Design review of a nanobody against an actinomycete pyridoxamine 5'-phosphate oxidase domain protein

The target was a pyridoxamine 5'-phosphate oxidase N-terminal domain-containing protein from Actinomycetes, possibly one domain of the full protein. Its site combined several strands with a neighbouring stretch of loops and a short helix.

Target sequence: MNGEQLSAVARAVIDANFYLTLGTVDETGAPWVSPVYFVTADYRAFYWASKADTRHSRNLATRPDLSIVIFDSRVAVYQGRAVYLTAIGEELTGPDLDAGIDVYNGPAAARGVSALERADVVAPAAYRLYRARAVQHYTLDPDGHDLRVPFQP

Starting nanobody (VHH, 120 residues): QVQLVETGGGLVQAGGSLRLSCAASGNFSGIQSMGWFRQAPGKQRELVAAITTDGDTNYADSVKGRFTISRDNTKGSVYLQMNSLKPEDTAVYYCAASVFKRLPPFNRYWGRGTQVTVSS

Numbering runs sequentially along each chain and follows no antibody scheme. All structures and outcomes here were computed, and none was measured by experiment.

The starting nanobody engaged the site mainly through CDR3. Its F100 and L103 to F106 lay against a largely hydrophobic surface that included target Y19, Y37, V113, L116 and Y127, while its N107 and R108 made polar contacts. Framework residues F37 and L47 rested on target E117 and A119, and D56 of CDR2 met target P124.

1. The F28I + R108K variant showed poorer predicted binding than the starting design. F28 in CDR1 had no stable contact, whereas R108 had hydrogen-bonded through its backbone to target S114, bonded to the backbone of target A115 and formed a salt bridge with target D120. Lysine keeps the charge but offers fewer hydrogen-bonding options, a plausible cost, though the variant could not be placed reliably and neither mutation was isolated.

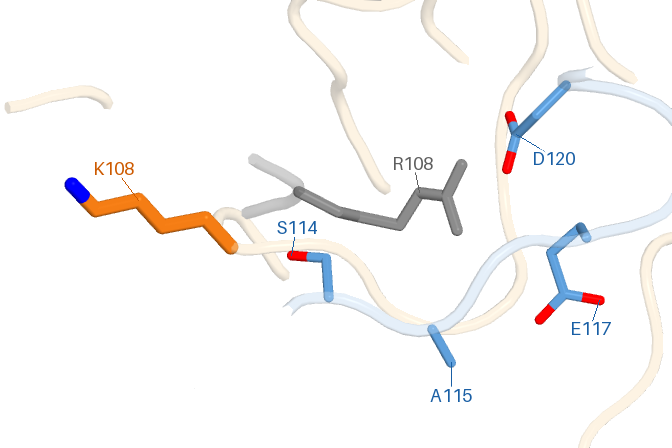
R108K laid onto the earlier pose near target S114, A115, E117 and D120, with the old side chain gray, the new one orange and target residues blue. Only one of the repeated predictions is pictured each time, with dashes for its possible hydrogen bonds; some don't hold up in repeat predictions, and the text doesn't count them.

2. Against the target, the N58L + N107T form was predicted to perform worse than the best design so far. N58 in CDR2 had only grazed target A119, while N107 had hydrogen-bonded to target S114. The shorter threonine may not have reached that serine, but no dependable pose emerged to confirm it.

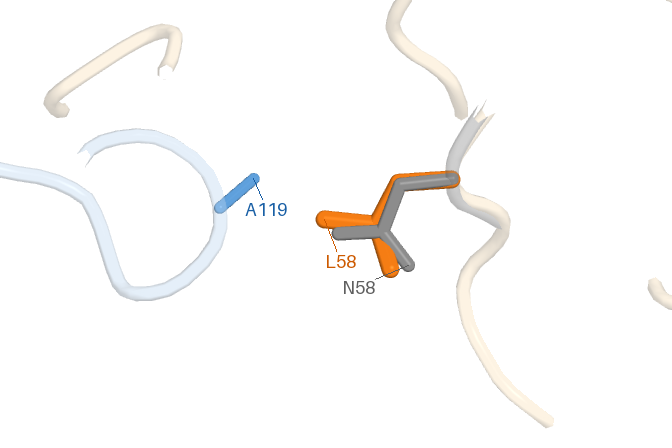
N58L laid onto the earlier pose beside target A119.

3. Introducing P105G + F106N gave looser modelled binding. P105 had rested against target A49 and Y127, with a backbone hydrogen bond to the latter, and F106 had contacted target L116, D120 and Y127. Removing both rings probably cost CDR3 hydrophobic surface and rigidity, although the new arrangement was uncertain.

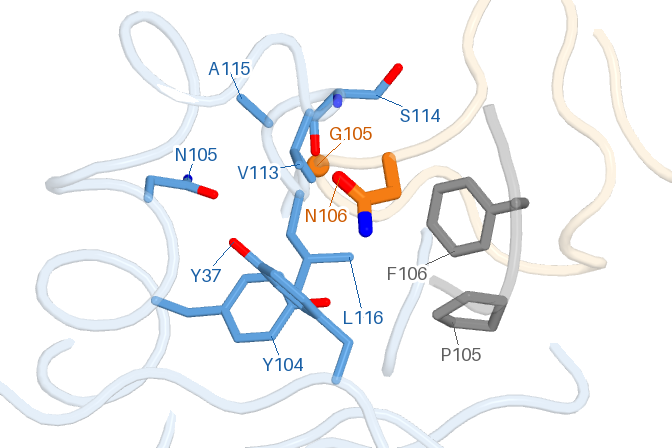
P105G + F106N overlaid on the earlier pose near target Y37, V113 and L116.

4. The F106R variant was compared with the best design so far, and its predicted binding was judged worse. It had no well-defined pose. As a lone mutation, it suggested that the space by target L116 and Y127 suited a phenyl ring better than a flexible cation, even with the acidic target D120 nearby.

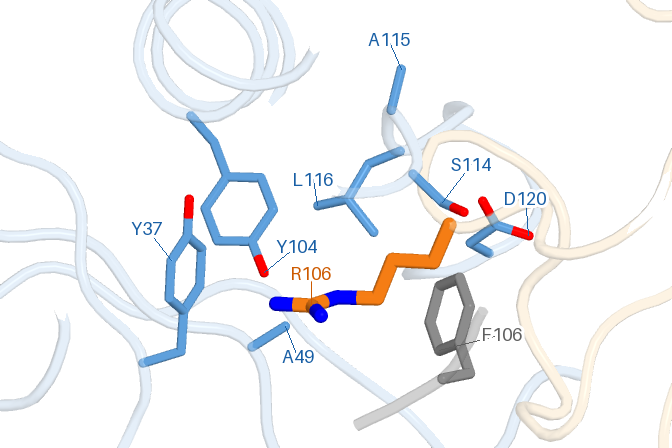
F106R overlaid on the earlier pose among target Y37, A49, L116 and D120.

5. The D56H + R108L variant showed weaker predicted binding. D56 had lain against target P124, and R108 had paired with target D120. Leucine cannot form that salt bridge, which was a likely cause, but without a reliable pose the histidine could not be ruled out.

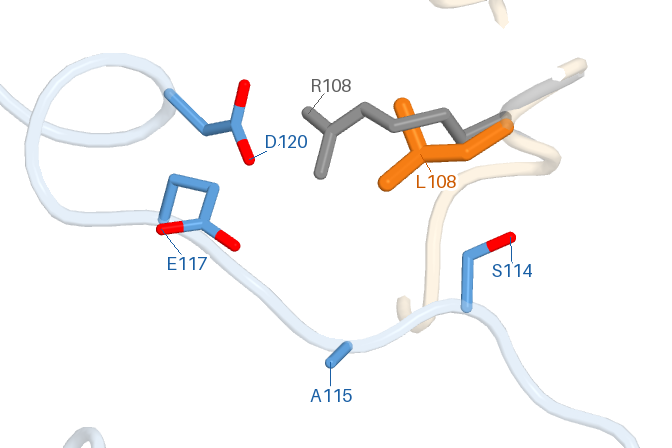
R108L laid onto the earlier pose near target S114, A115, E117 and D120.

6. The N107L form performed worse in the model than the best design so far, still the starting nanobody. Leucine is close to asparagine in size, but its side chain cannot hydrogen-bond to target S114. The placement was uncertain, yet this single mutation pointed to a preference for polarity at binder position 107.

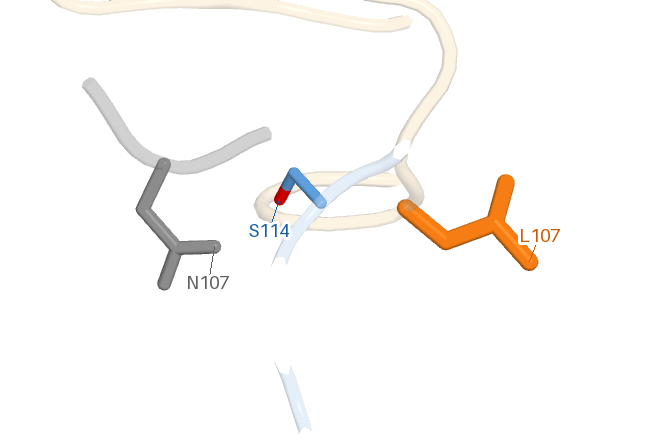
N107L laid onto the earlier pose beside target S114.

7. Introducing P104G + N107Q gave tighter predicted binding, and both mutations were carried forward. P104 had pressed on target Y37 and V113, whereas G104 only brushed target Y19 and Y37. Q107 kept an amide but exchanged the hydrogen bond for light contact with target G112, V113 and S114. The neighbours rearranged: binder L103 moved from target Y19 and V36 to P35, and binder P105 left target A49 for Y37 and V113. Glycine may have let the loop settle differently, though the gain belonged to the pair.

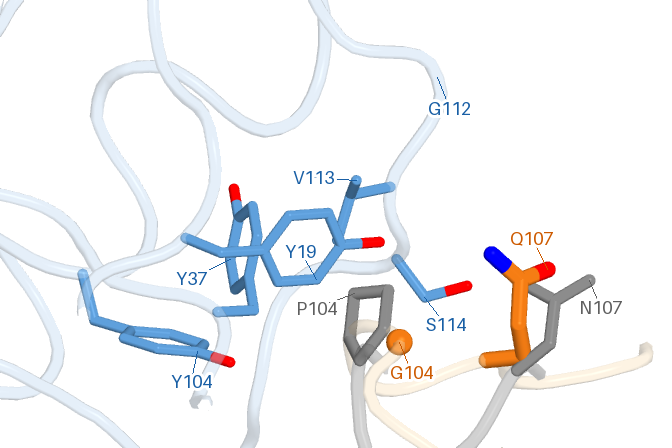
P104G + N107Q with target Y19, Y37, G112, V113 and S114.

8. The G104P + R108K variant was set against this new best design, and its predicted binding was judged worse. The restored proline regained target Y37 and V113 while binder P105 lost them, and binder L103 returned from target P35 to Y19. K108 kept both the backbone bond to target S114 and the salt bridge with target D120. New contacts from binder R45 to target E117 and binder F100 to target K51 did not compensate. This fitted a benefit from glycine at 104, but lysine may also have contributed.

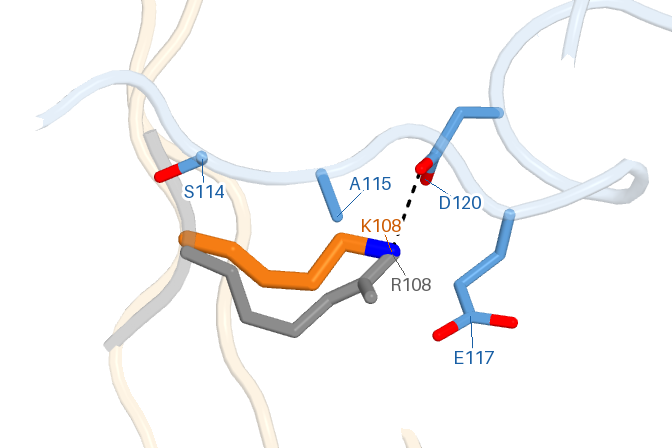
R108K with target S114, A115, E117 and D120.

9. The D56T variant showed essentially unchanged predicted binding and was not kept. Threonine gave up the aspartate's contact with target P124, the pose shifted, and binder F106 picked up target Y127. Either the lost contact mattered little or the changes offset each other.

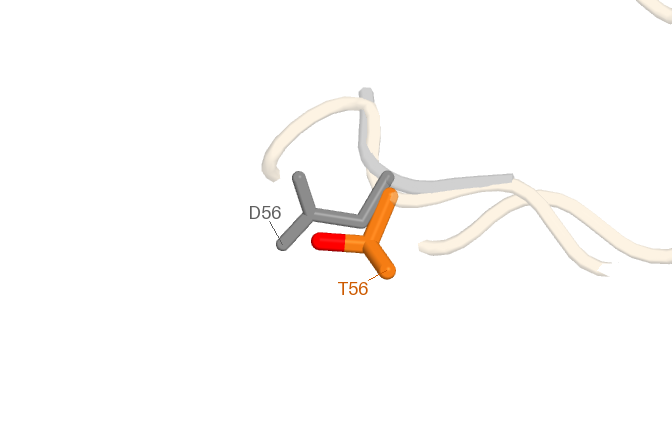
D56T, with the old binder laid onto the new pose and no target residue close enough to draw.

10. Against the target, the S33V + T52S form was predicted to outperform the best design so far, and it took its place. Binder position 33 in CDR1 had no stable contact before or after, and serine at 52 in CDR2 lost the threonine's contact with target P124. The direct contacts therefore did not explain the gain. It may have been indirect, since framework R45 formed a salt bridge with target E117 and binder F106 settled against target Y127.

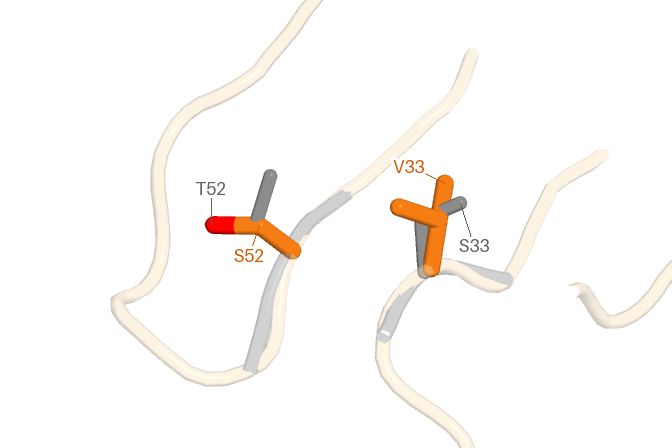
S33V + T52S, with the old binder laid onto the new pose and no target residue close enough to draw.

11. Introducing P105I + F106W gave far looser modelled binding. P105 had sat on target Y37, and F106 against target L116, D120 and Y127. Both replacements were hydrophobic but larger, so crowding was a reasonable inference, though no trustworthy pose showed which was responsible.

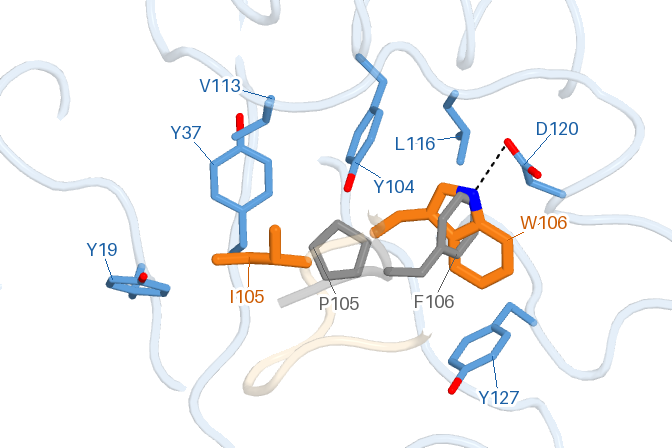
P105I + F106W with target Y37, V113, L116, D120 and Y127.

12. The G104F + F106Y variant was compared with the best design so far, and its predicted binding was judged far worse. G104 had only skimmed target Y37 and Y127, and a phenyl ring there may have obstructed the loop. Tyrosine at 106 also added a hydroxyl to a ring that had lain against target L116 and Y127. The variant could not be placed with confidence, and either mutation could have done the harm.

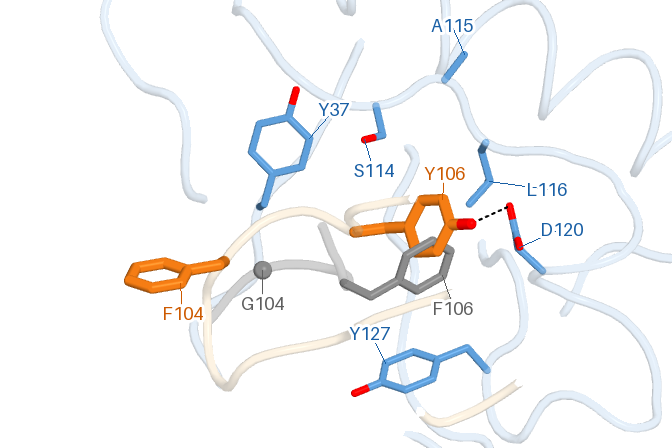
G104F + F106Y with target Y37, L116, D120 and Y127.

13. The G104W + F106S variant showed much poorer predicted binding, again without a settled pose. It put the largest side chain where glycine had made only light contact and removed the ring that had met target L116, D120 and Y127. An aromatic group at binder position 104 apparently could not stand in for one at 106.

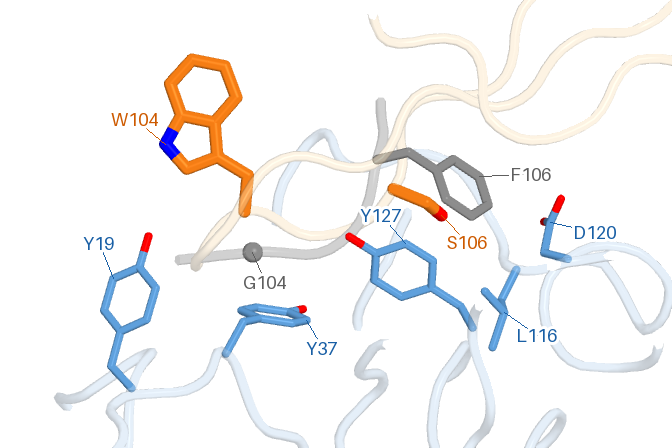
G104W + F106S with target Y19, Y37, L116, D120 and Y127.

14. The Q32N form was predicted to perform far better than the best design so far and was carried forward. Q32 in CDR1 had made no lasting contact, whereas N32 hydrogen-bonded to the backbone of target D120 and A126 and lay against target Y127. The pose shifted, bringing binder V33 onto target A125 and binder A50 and S52 onto target P124. The side chain lost just one methylene, so the inference was geometric: the shorter amide could meet the target's backbone while CDR1 and CDR2 closed around the same loop.

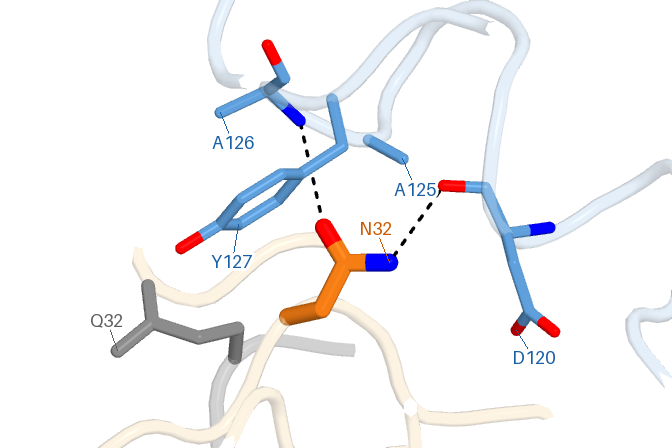
Q32N near target D120, A125, A126 and Y127, with the old binder laid onto the new pose.

15. Introducing N58A + P105V gave tighter predicted binding, and both were kept. N58 had only grazed target A123 and P124, while A58 sat against P124, a small nonpolar group on a proline ring. V105 retained the proline's contacts with target Y37 and V113. Binder N32 added contact with target A125 and a hydrogen bond to the backbone of target Y127, and binder F100 reached target L116. In exchange, binder F106 lost target A49 and Y127, and binder R108 lost target E117. Neither mutation could be credited alone.

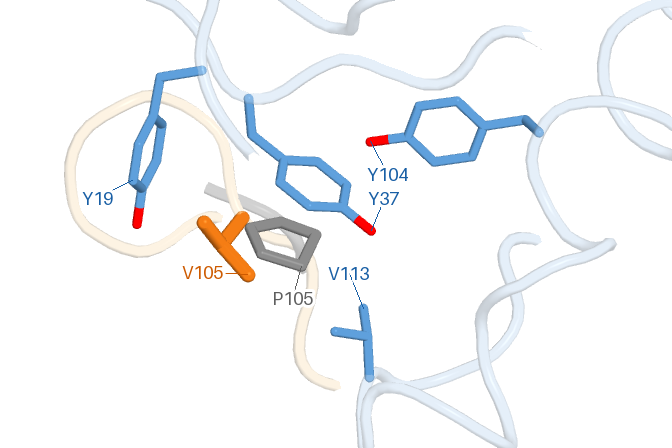
P105V with target Y19, Y37, Y104 and V113.

16. The F28I + L103F variant was compared with the best design so far, and its predicted binding was judged worse. Binder position 28 had no stable contact with either side chain. F103 kept the leucine's contacts with target Y19 and P35 and its backbone-to-backbone hydrogen bond with target Y37, and it added target V36. The contacts did not explain the decline, which could have come from bulk at 103 or an altered CDR1.

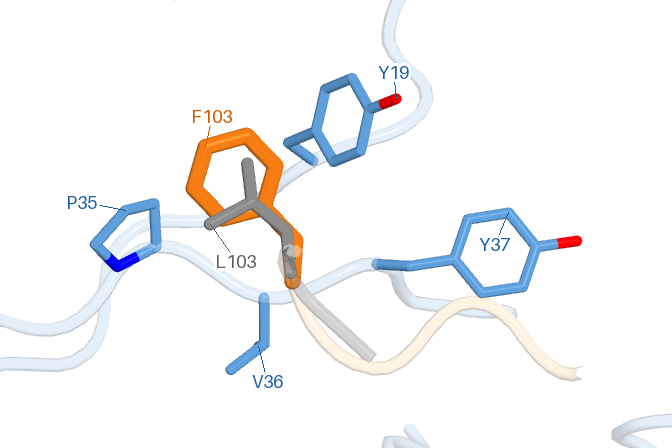
L103F with target Y19, P35, V36 and Y37.

The best design overall was variant 15, which carried Q32N + S33V + T52S + N58A + P104G + P105V + N107Q. Its predicted binding was far better than that of the starting nanobody, and its interface was modelled with confidence.

Final sequence: QVQLVETGGGLVQAGGSLRLSCAASGNFSGINVMGWFRQAPGKQRELVAAISTDGDTAYADSVKGRFTISRDNTKGSVYLQMNSLKPEDTAVYYCAASVFKRLGVFQRYWGRGTQVTVSS

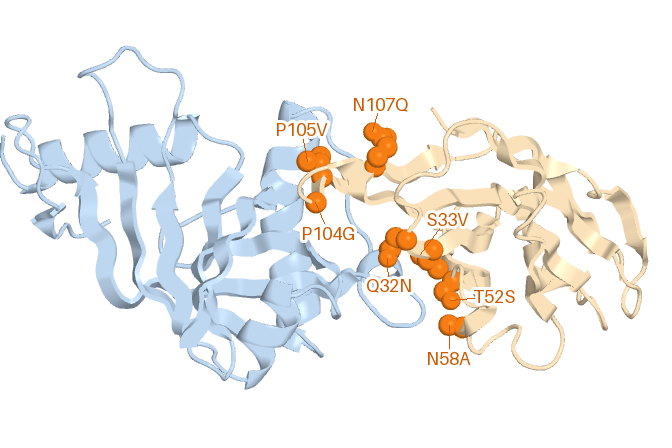
The whole final complex, with the target pale blue, the binder pale orange and side chains that differ from the start as orange spheres.

The predictions favored a binder that held the target loop from P124 to A126 as well as the surface under CDR3. The clearest single gain came from asparagine at binder position 32, whose short amide bonded to the backbone of target D120, A126 and Y127. Small side chains surrounded it, with binder V33 on target A125 and binder A50, S52 and A58 on target P124. Framework F37 and L47 covered target E117 and A119.

In CDR3, the favored arrangement had F100 on target A49, L116 and Y127, leucine at 103 with its backbone paired to target Y37, glycine at 104, a compact valine or proline at 105, and phenylalanine at 106 against target L116. The polar contacts came from an amide at binder position 107 bonding to target S114, and from binder S98 and R108 engaging target D120. The predictions argued directly against arginine at 106 and leucine at 107. With less certainty, because the mutations came in pairs, they also disfavored other replacements of binder F106, aromatic bulk at 103 or 104, isoleucine at 105 and giving up arginine at 108.